Client: A glutamine in one of the target's loops sits amid my nanobody's contacts. The target is an SseB protein N-terminal domain-containing protein from Planctomycetota.

Its sequence, possibly a single domain: MSEPQASNEADRLAADLLPTRMDELAMEGRNDTSVLNELWAMAFALPRWYFVGTGKFPNVQPLAVIIDKKPFAMAFTAKGRADEYARKHGVLAIGDKPSILSFKVESAVRRIVALQRVGVFGILFDDTRGGWCIPLQRLPDMFMHFKAGGPGQTGVDPGSKAEPGSDAGPSD

The starting nanobody: QLQLVESGGGLVQAGGSLRLSCTASGSDVSMGWFRQGPGKEREFVAVIFPGGRGTYYVDSVKGRFTISRDNAKNTLYLQMNSLKSEDTAVYYCAAFNLGDIDKIYWGKGTRVTVSS

Modelled complex:
Amino acid sequence: MSEPQASNEADRLAADLLPTRMDELAMEGRNDTSVLNELWAMAFALPRWYFVGTGKFPNVQPLAVIIDKKPFAMAFTAKGRADEYARKHGVLAIGDKPSILSFKVESAVRRIVALQRVGVFGILFDDTRGGWCIPLQRLPDMFMHFKAGGPGQTGVDPGSKAEPGSDAGPSD
Amino acid sequence: QLQLVESGGGLVQAGGSLRLSCTASGSDVSMGWFRQGPGKEREFVAVIFPGGRGTYYVDSVKGRFTISRDNAKNTLYLQMNSLKSEDTAVYYCAAFNLGDIDKIYWGKGTRVTVSS
Repeated sequence: MSEPQASNEADRLAADLLPTRMDELAMEGRNDTSVLNELWAMAFALPRWYFVGTGKFPNVQPLAVIIDKKPFAMAFTAKGRADEYARKHGVLAIGDKPSILSFKVESAVRRIVALQRVGVFGILFDDTRGGWCIPLQRLPDMFMHFKAGGPGQTGVDPGSKAEPGSDAGPSD
Repeated sequence: QLQLVESGGGLVQAGGSLRLSCTASGSDVSMGWFRQGPGKEREFVAVIFPGGRGTYYVDSVKGRFTISRDNAKNTLYLQMNSLKSEDTAVYYCAAFNLGDIDKIYWGKGTRVTVSS
């Protein structure tokens, strides 16, 4: 049995610890724009985003849920968090086990932004840990900003913490 | 092999009603209705998510249109009430997977004309 390479193992371990740091930041500054900007910077730094799968093979798809009359794609910063949500809410695929989907973050952003075409309004991260969200129309600017320049120094609205039911304003 | 066949379009007076149907052979996909008016791009109208997870509508049709699905008949419906001239369009049934939205399966469309 061969060991994984040290750099790959270290990257995997760091990625597993980042969501806990994000929870700590969220608890520290619930309505602080600076904290929300740090949360997004960390989310975009993750290797992957996770989603609960719905439907049956081969048509498994990411879960969308109606919250306050608007559809949100339900996203997670770790596989275990997606699994926890799926079990809590009875979203099981085959053999009474959840199906968990994941995408590299750049691919996930592209896929999730495209859901606007079919009426999905926003993305909500880590609902079982208080949650934080943003409308999909803001996600491309957020991604480009944090990919290009890092956290903190922008007029870009990072969304709100834990208010998936709040009115994000009228659609255009 | 997903096959989508629409029906139920036609000419109707403003204020009237139509019910569109779309027969879809088979599966656990998201489904919706889109429309393309004269000289306009195709636009989202309504979606129904699988597993009873809800419906959503473009604002201009909320309260007037109702999307539903009969899984026993593999049929998607759009009930259109209180029709307005601005609802004149070709209506398309669509099936898609939220994980791969670049692959939308389209029906051939059914024409709805709302006369004054």

Consultant: That is target Q61, numbering each chain sequentially rather than by antibody convention. Every structure and binding effect we discuss is computed, not measured.

Client: The first round is L98V. Binder L98 rests against target Q61 and L115, and its backbone hydrogen-bonds to Q61. What happens?

Consultant: Computed binding goes down. No reliable pose emerges, but valine may be too short to fill leucine's place.

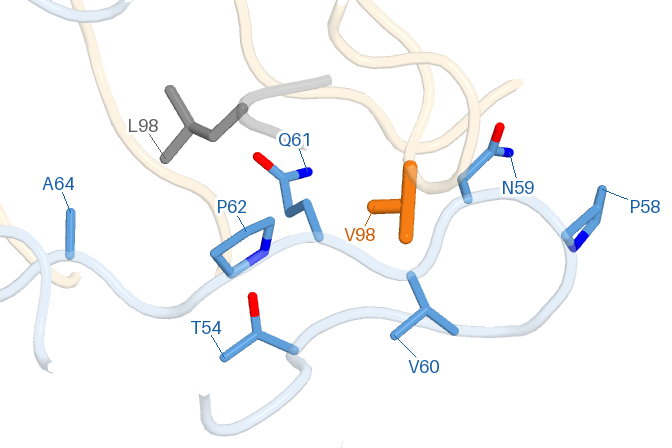
L98V overlaid on the earlier pose near target Q61 and P62, with the old side chain gray, the new orange and target residues blue. Here and below, any dashes link polar atoms that lie close in one sampled model; only those that persist from model to model count as bonds in the text.

Client: And D28G? Binder D28 hydrogen-bonds to the backbone of target K56.

Consultant: It underperforms in silico. Its placement is uncertain; losing that bond may matter in this background.

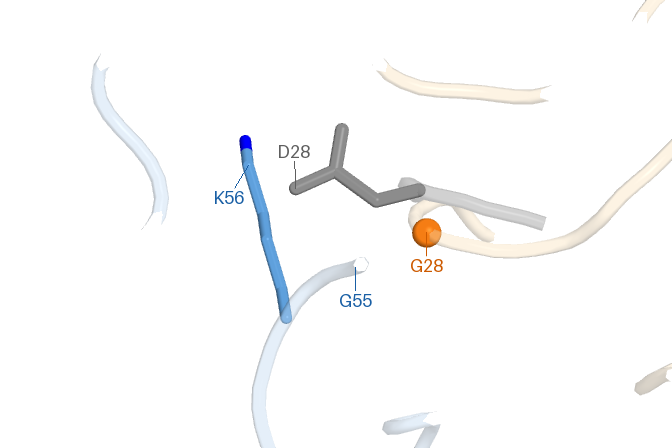
D28G beside target G55 and K56.

Client: What about D28N with L98W, changing both those contact points?

Consultant: Predicted affinity decreases. There is no dependable structure, and this round cannot separate the mutations, though tryptophan may be too bulky.

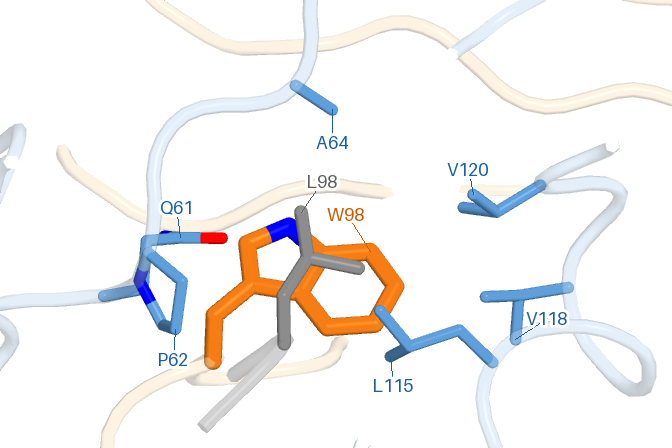
L98W overlaid on the earlier pose near target Q61 and L115.

Client: N97R? Binder N97 touches target Q61 and hydrogen-bonds to the backbones of N59 and V60.

Consultant: The predicted effect is negative. The pose is unresolved, but long, charged arginine probably cannot reproduce the short amide's bonds to this loop.

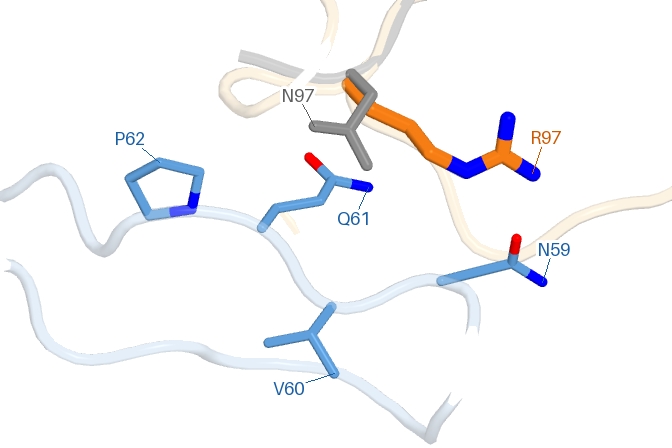
N97R beside target N59, V60 and Q61.

Client: Binder F96 lies against V118, in a target helix. How does F96W fare?

Consultant: It is less likely to bind, by the model. Without a trustworthy pose, crowding by the larger ring is only a guess.

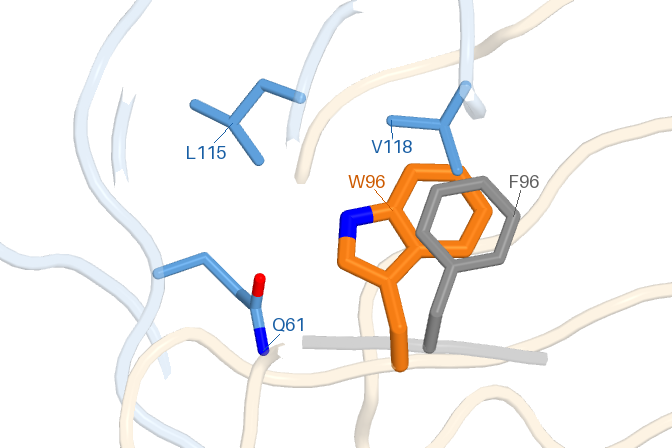
F96W near target L115 and V118.

Client: Suppose L98V comes with V29Y, where binder V29 touches target N59?

Consultant: The pair underperforms in silico. No clear pose results; L98V, unfavorable alone, could account for that.

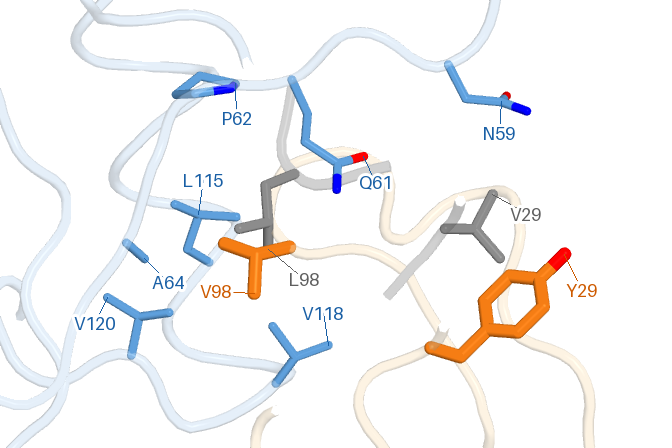
L98V and V29Y with target N59, Q61 and L115.

Client: What does D28N do alone, at the bond to target K56?

Consultant: Computed binding drops. The geometry is uncertain, but asparagine is nearly aspartate's size, so the lost charge near a lysine may contribute.

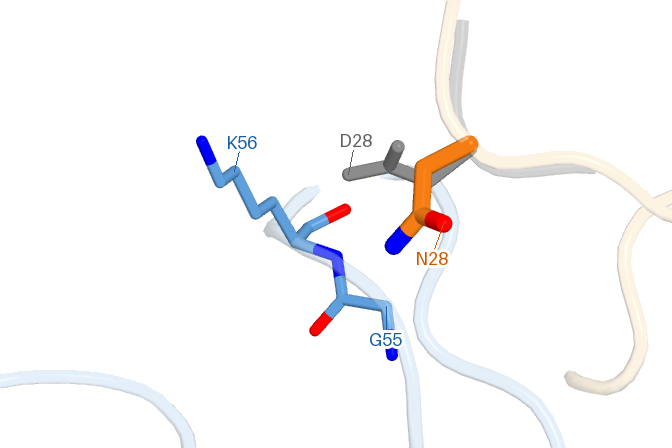
D28N overlaid on the earlier pose beside target G55 and K56.

Client: And V29Y alone, at the contact with target N59?

Consultant: Predicted affinity increases, and this becomes the working design. Y29 both lies against N59 and hydrogen-bonds to it, while binder D28 gains packing against target K56. A ring with a polar tip seems to suit this polar loop.

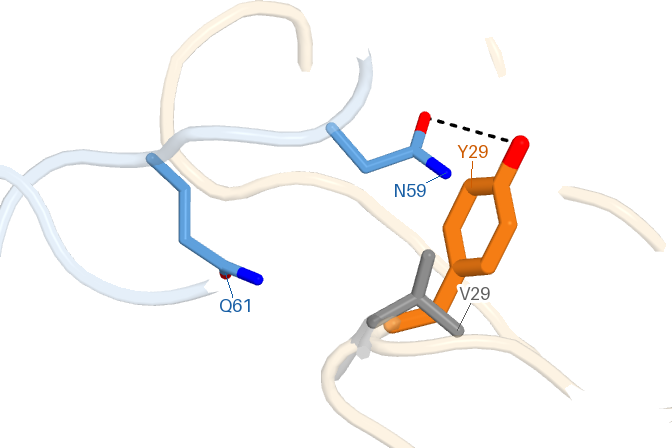
V29Y beside target N59 and Q61.

Client: Next is G51N. Binder G51 has no consistent contact with the target.

Consultant: The predicted effect is negative, so G51 stays. N51 only grazes target G55, and binder R53 loses target V91. The added side chain apparently gains too little to compensate.

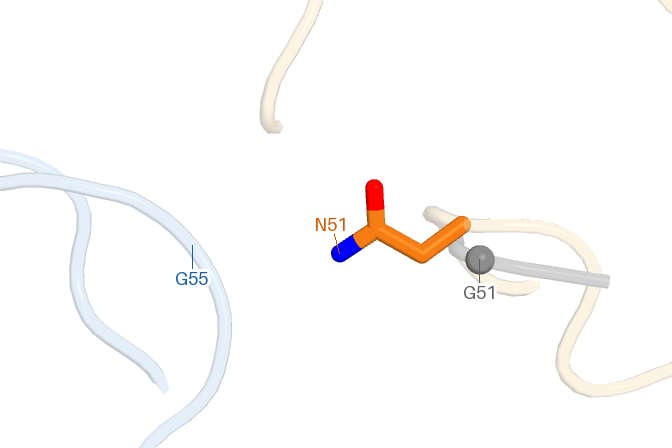
G51N beside target G55.

Client: How about D28G with R53Q? Binder D28 now contacts target K56 and bonds through its backbone to Q61; binder R53 leans on target L63 and V91.

Consultant: Together they outperform the working design in silico, and both carry forward. G28 keeps the Q61 bond and Q53 keeps L63, but their K56 and V91 contacts go, as does binder L98's packing against Q61. Binder S27 gains a backbone bond to target N59, perhaps through glycine's flexibility. D28G alone is unfavorable in the starting design, so context seems to matter, and neither mutation earns separate credit.

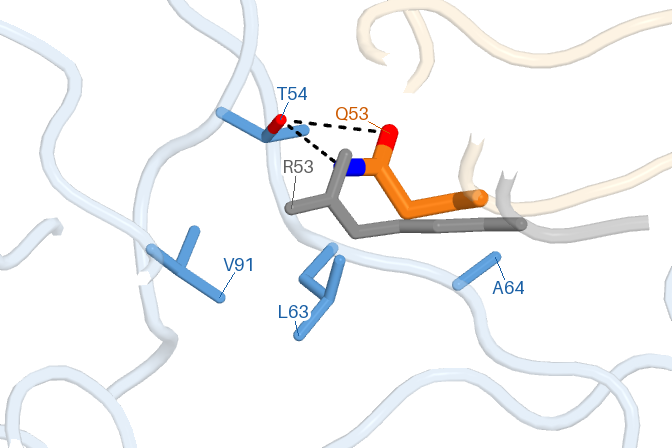
R53Q among target T54, L63, A64 and V91.

Client: F49L? Binder F49 currently nestles against target A64, P71 and V120.

Consultant: Computed binding falls sharply. The model settles on no convincing pose; this nonpolar patch probably needs the broad aromatic ring.

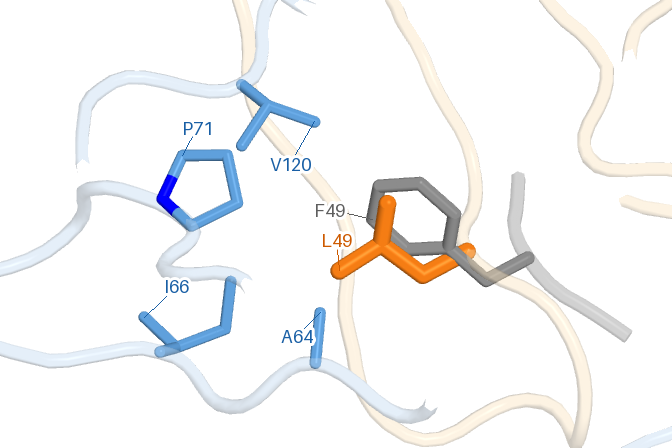
F49L among target A64, I66, P71 and V120.

Client: Consider G28Q with T55Y. Binder G28 has its backbone bond to target Q61, and binder T55 just brushes target I66.

Consultant: The pair is far less likely to bind, by the model. Q28 trades that bond for packing against target K56, Y55 still only skims I66, and binder S27 loses its backbone bond to target N59. The binder loop may be shifting.

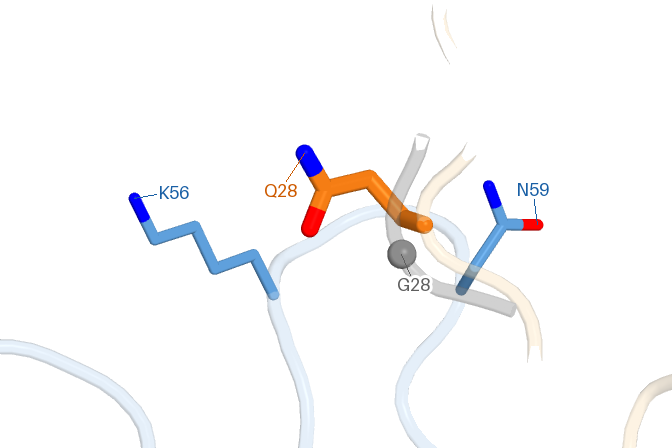
G28Q near target K56 and N59.

Client: And G28Q by itself, at that same Q61 contact?

Consultant: Predicted affinity decreases steeply. The Q61 bond survives, but binder S27 again loses its backbone bond to target N59, suggesting glycine permits a loop shape that glutamine disfavors.

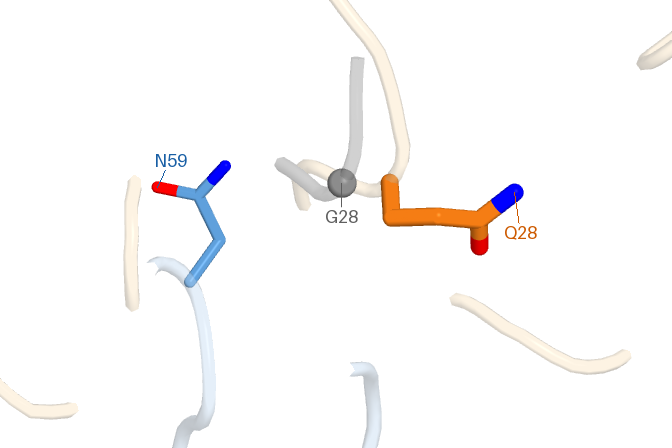
G28Q near target N59.

Client: What of F96Y, where the binder's phenylalanine meets target V118?

Consultant: The predicted effect is strongly negative. Y96 still touches V118, so the contacts don't explain it. Burying a hydroxyl might be costly, and tryptophan's result also fits a preference for a smaller, wholly nonpolar ring.

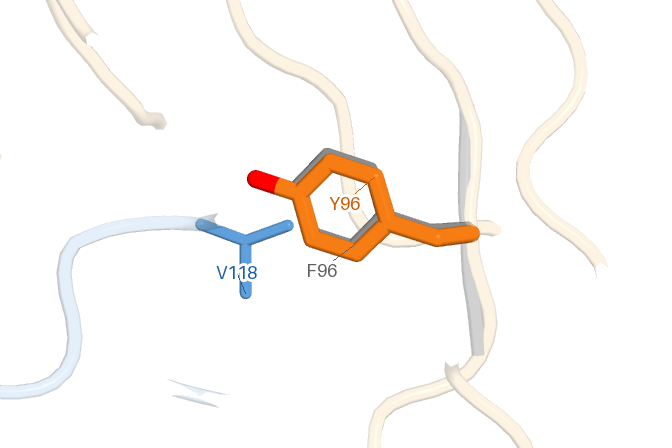
F96Y beside target V118.

Client: Y56W with G99L? Binder Y56 covers target K70, P71 and G119, and binder G99's backbone bonds to target R111.

Consultant: They underperform badly in silico. Those contacts persist, while W56 adds target I66, K69 and a bond to G119's backbone, and L99 adds target P62 and F103. Binder L98 regains packing against target Q61 and binder D102 forms a salt bridge with target R117, but binder I101 loses target L115. The contacts, mostly gains, offer no clear explanation, and neither mutation can be singled out.

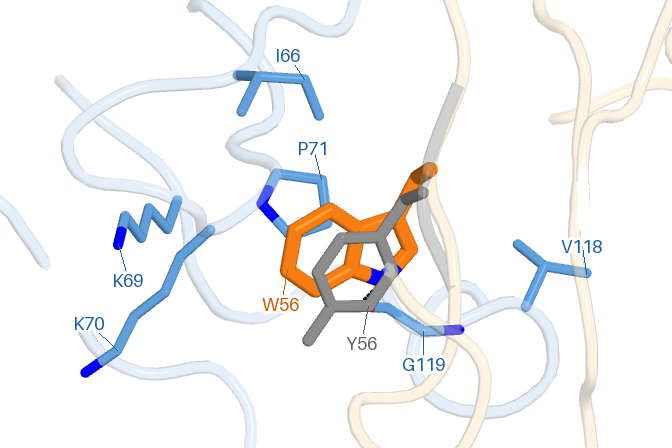
Y56W among target I66, K69, K70, P71 and G119.

Client: What about G51N on the present working design, where binder G51 still lacks a steady partner?

Consultant: Computed binding goes up, and the mutation is kept. N51 hydrogen-bonds to target T54 and the backbone of G55, while binder Q53 gains packing against T54 and a bond to target A64's backbone. Having glutamine rather than arginine nearby may let N51 settle, though position 28 also differs from the earlier attempt.

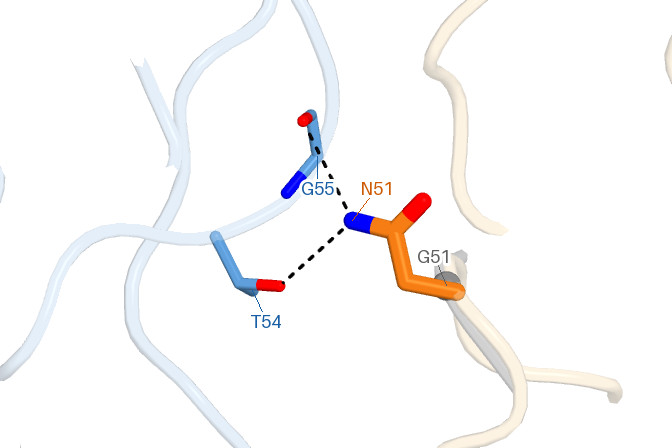
G51N beside target T54 and G55.

Client: Which design ranks highest overall?

Consultant: The one carrying D28G, V29Y, G51N and R53Q. Its predicted binding is far better than the start's, and its interface is confidently modelled.

Its sequence: QLQLVESGGGLVQAGGSLRLSCTASGSGYSMGWFRQGPGKEREFVAVIFPNGQGTYYVDSVKGRFTISRDNAKNTLYLQMNSLKSEDTAVYYCAAFNLGDIDKIYWGKGTRVTVSS

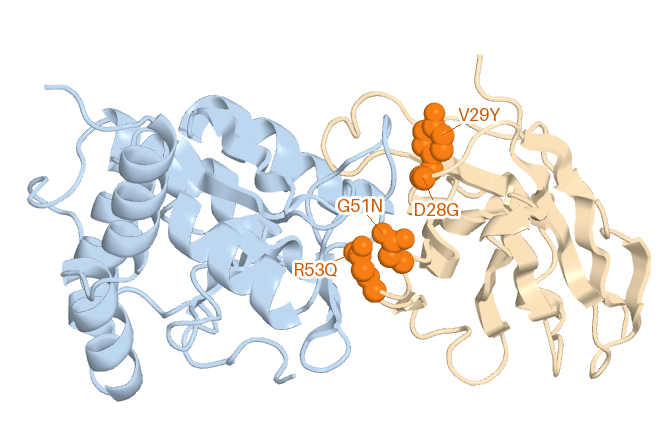
The whole final complex, with the target pale blue, the binder pale orange and side chains that differ from the start as orange spheres.

Client: So what does this target want from a binder?

Consultant: Along the target loop from T54 to L63, the predictions favor neutral hydrogen-bonding side chains: binder N51 and Q53 at T54, S30 at Q61, and N97 at the backbones of N59 and V60. They also favor binder Y29 against target N59 and, alongside Y29 and Q53, glycine at 28.

Elsewhere they favor well-fitted hydrophobic and aromatic groups: binder F49 on target A64 and P71, binder L98 on target L115, and binder F96 on target V118. Binder F34, F44 and I101 also meet V118, and Y56 meets P71, though none is varied alone.

They argue against shrinking F49 or L98, enlarging F96 or giving it a hydroxyl, placing arginine at 97 or glutamine at 28, and adding bulk at 56 and 99 together. Positions 28 and 51 need judging with their neighbors, since the same mutation can raise or lower predicted binding depending on its surroundings.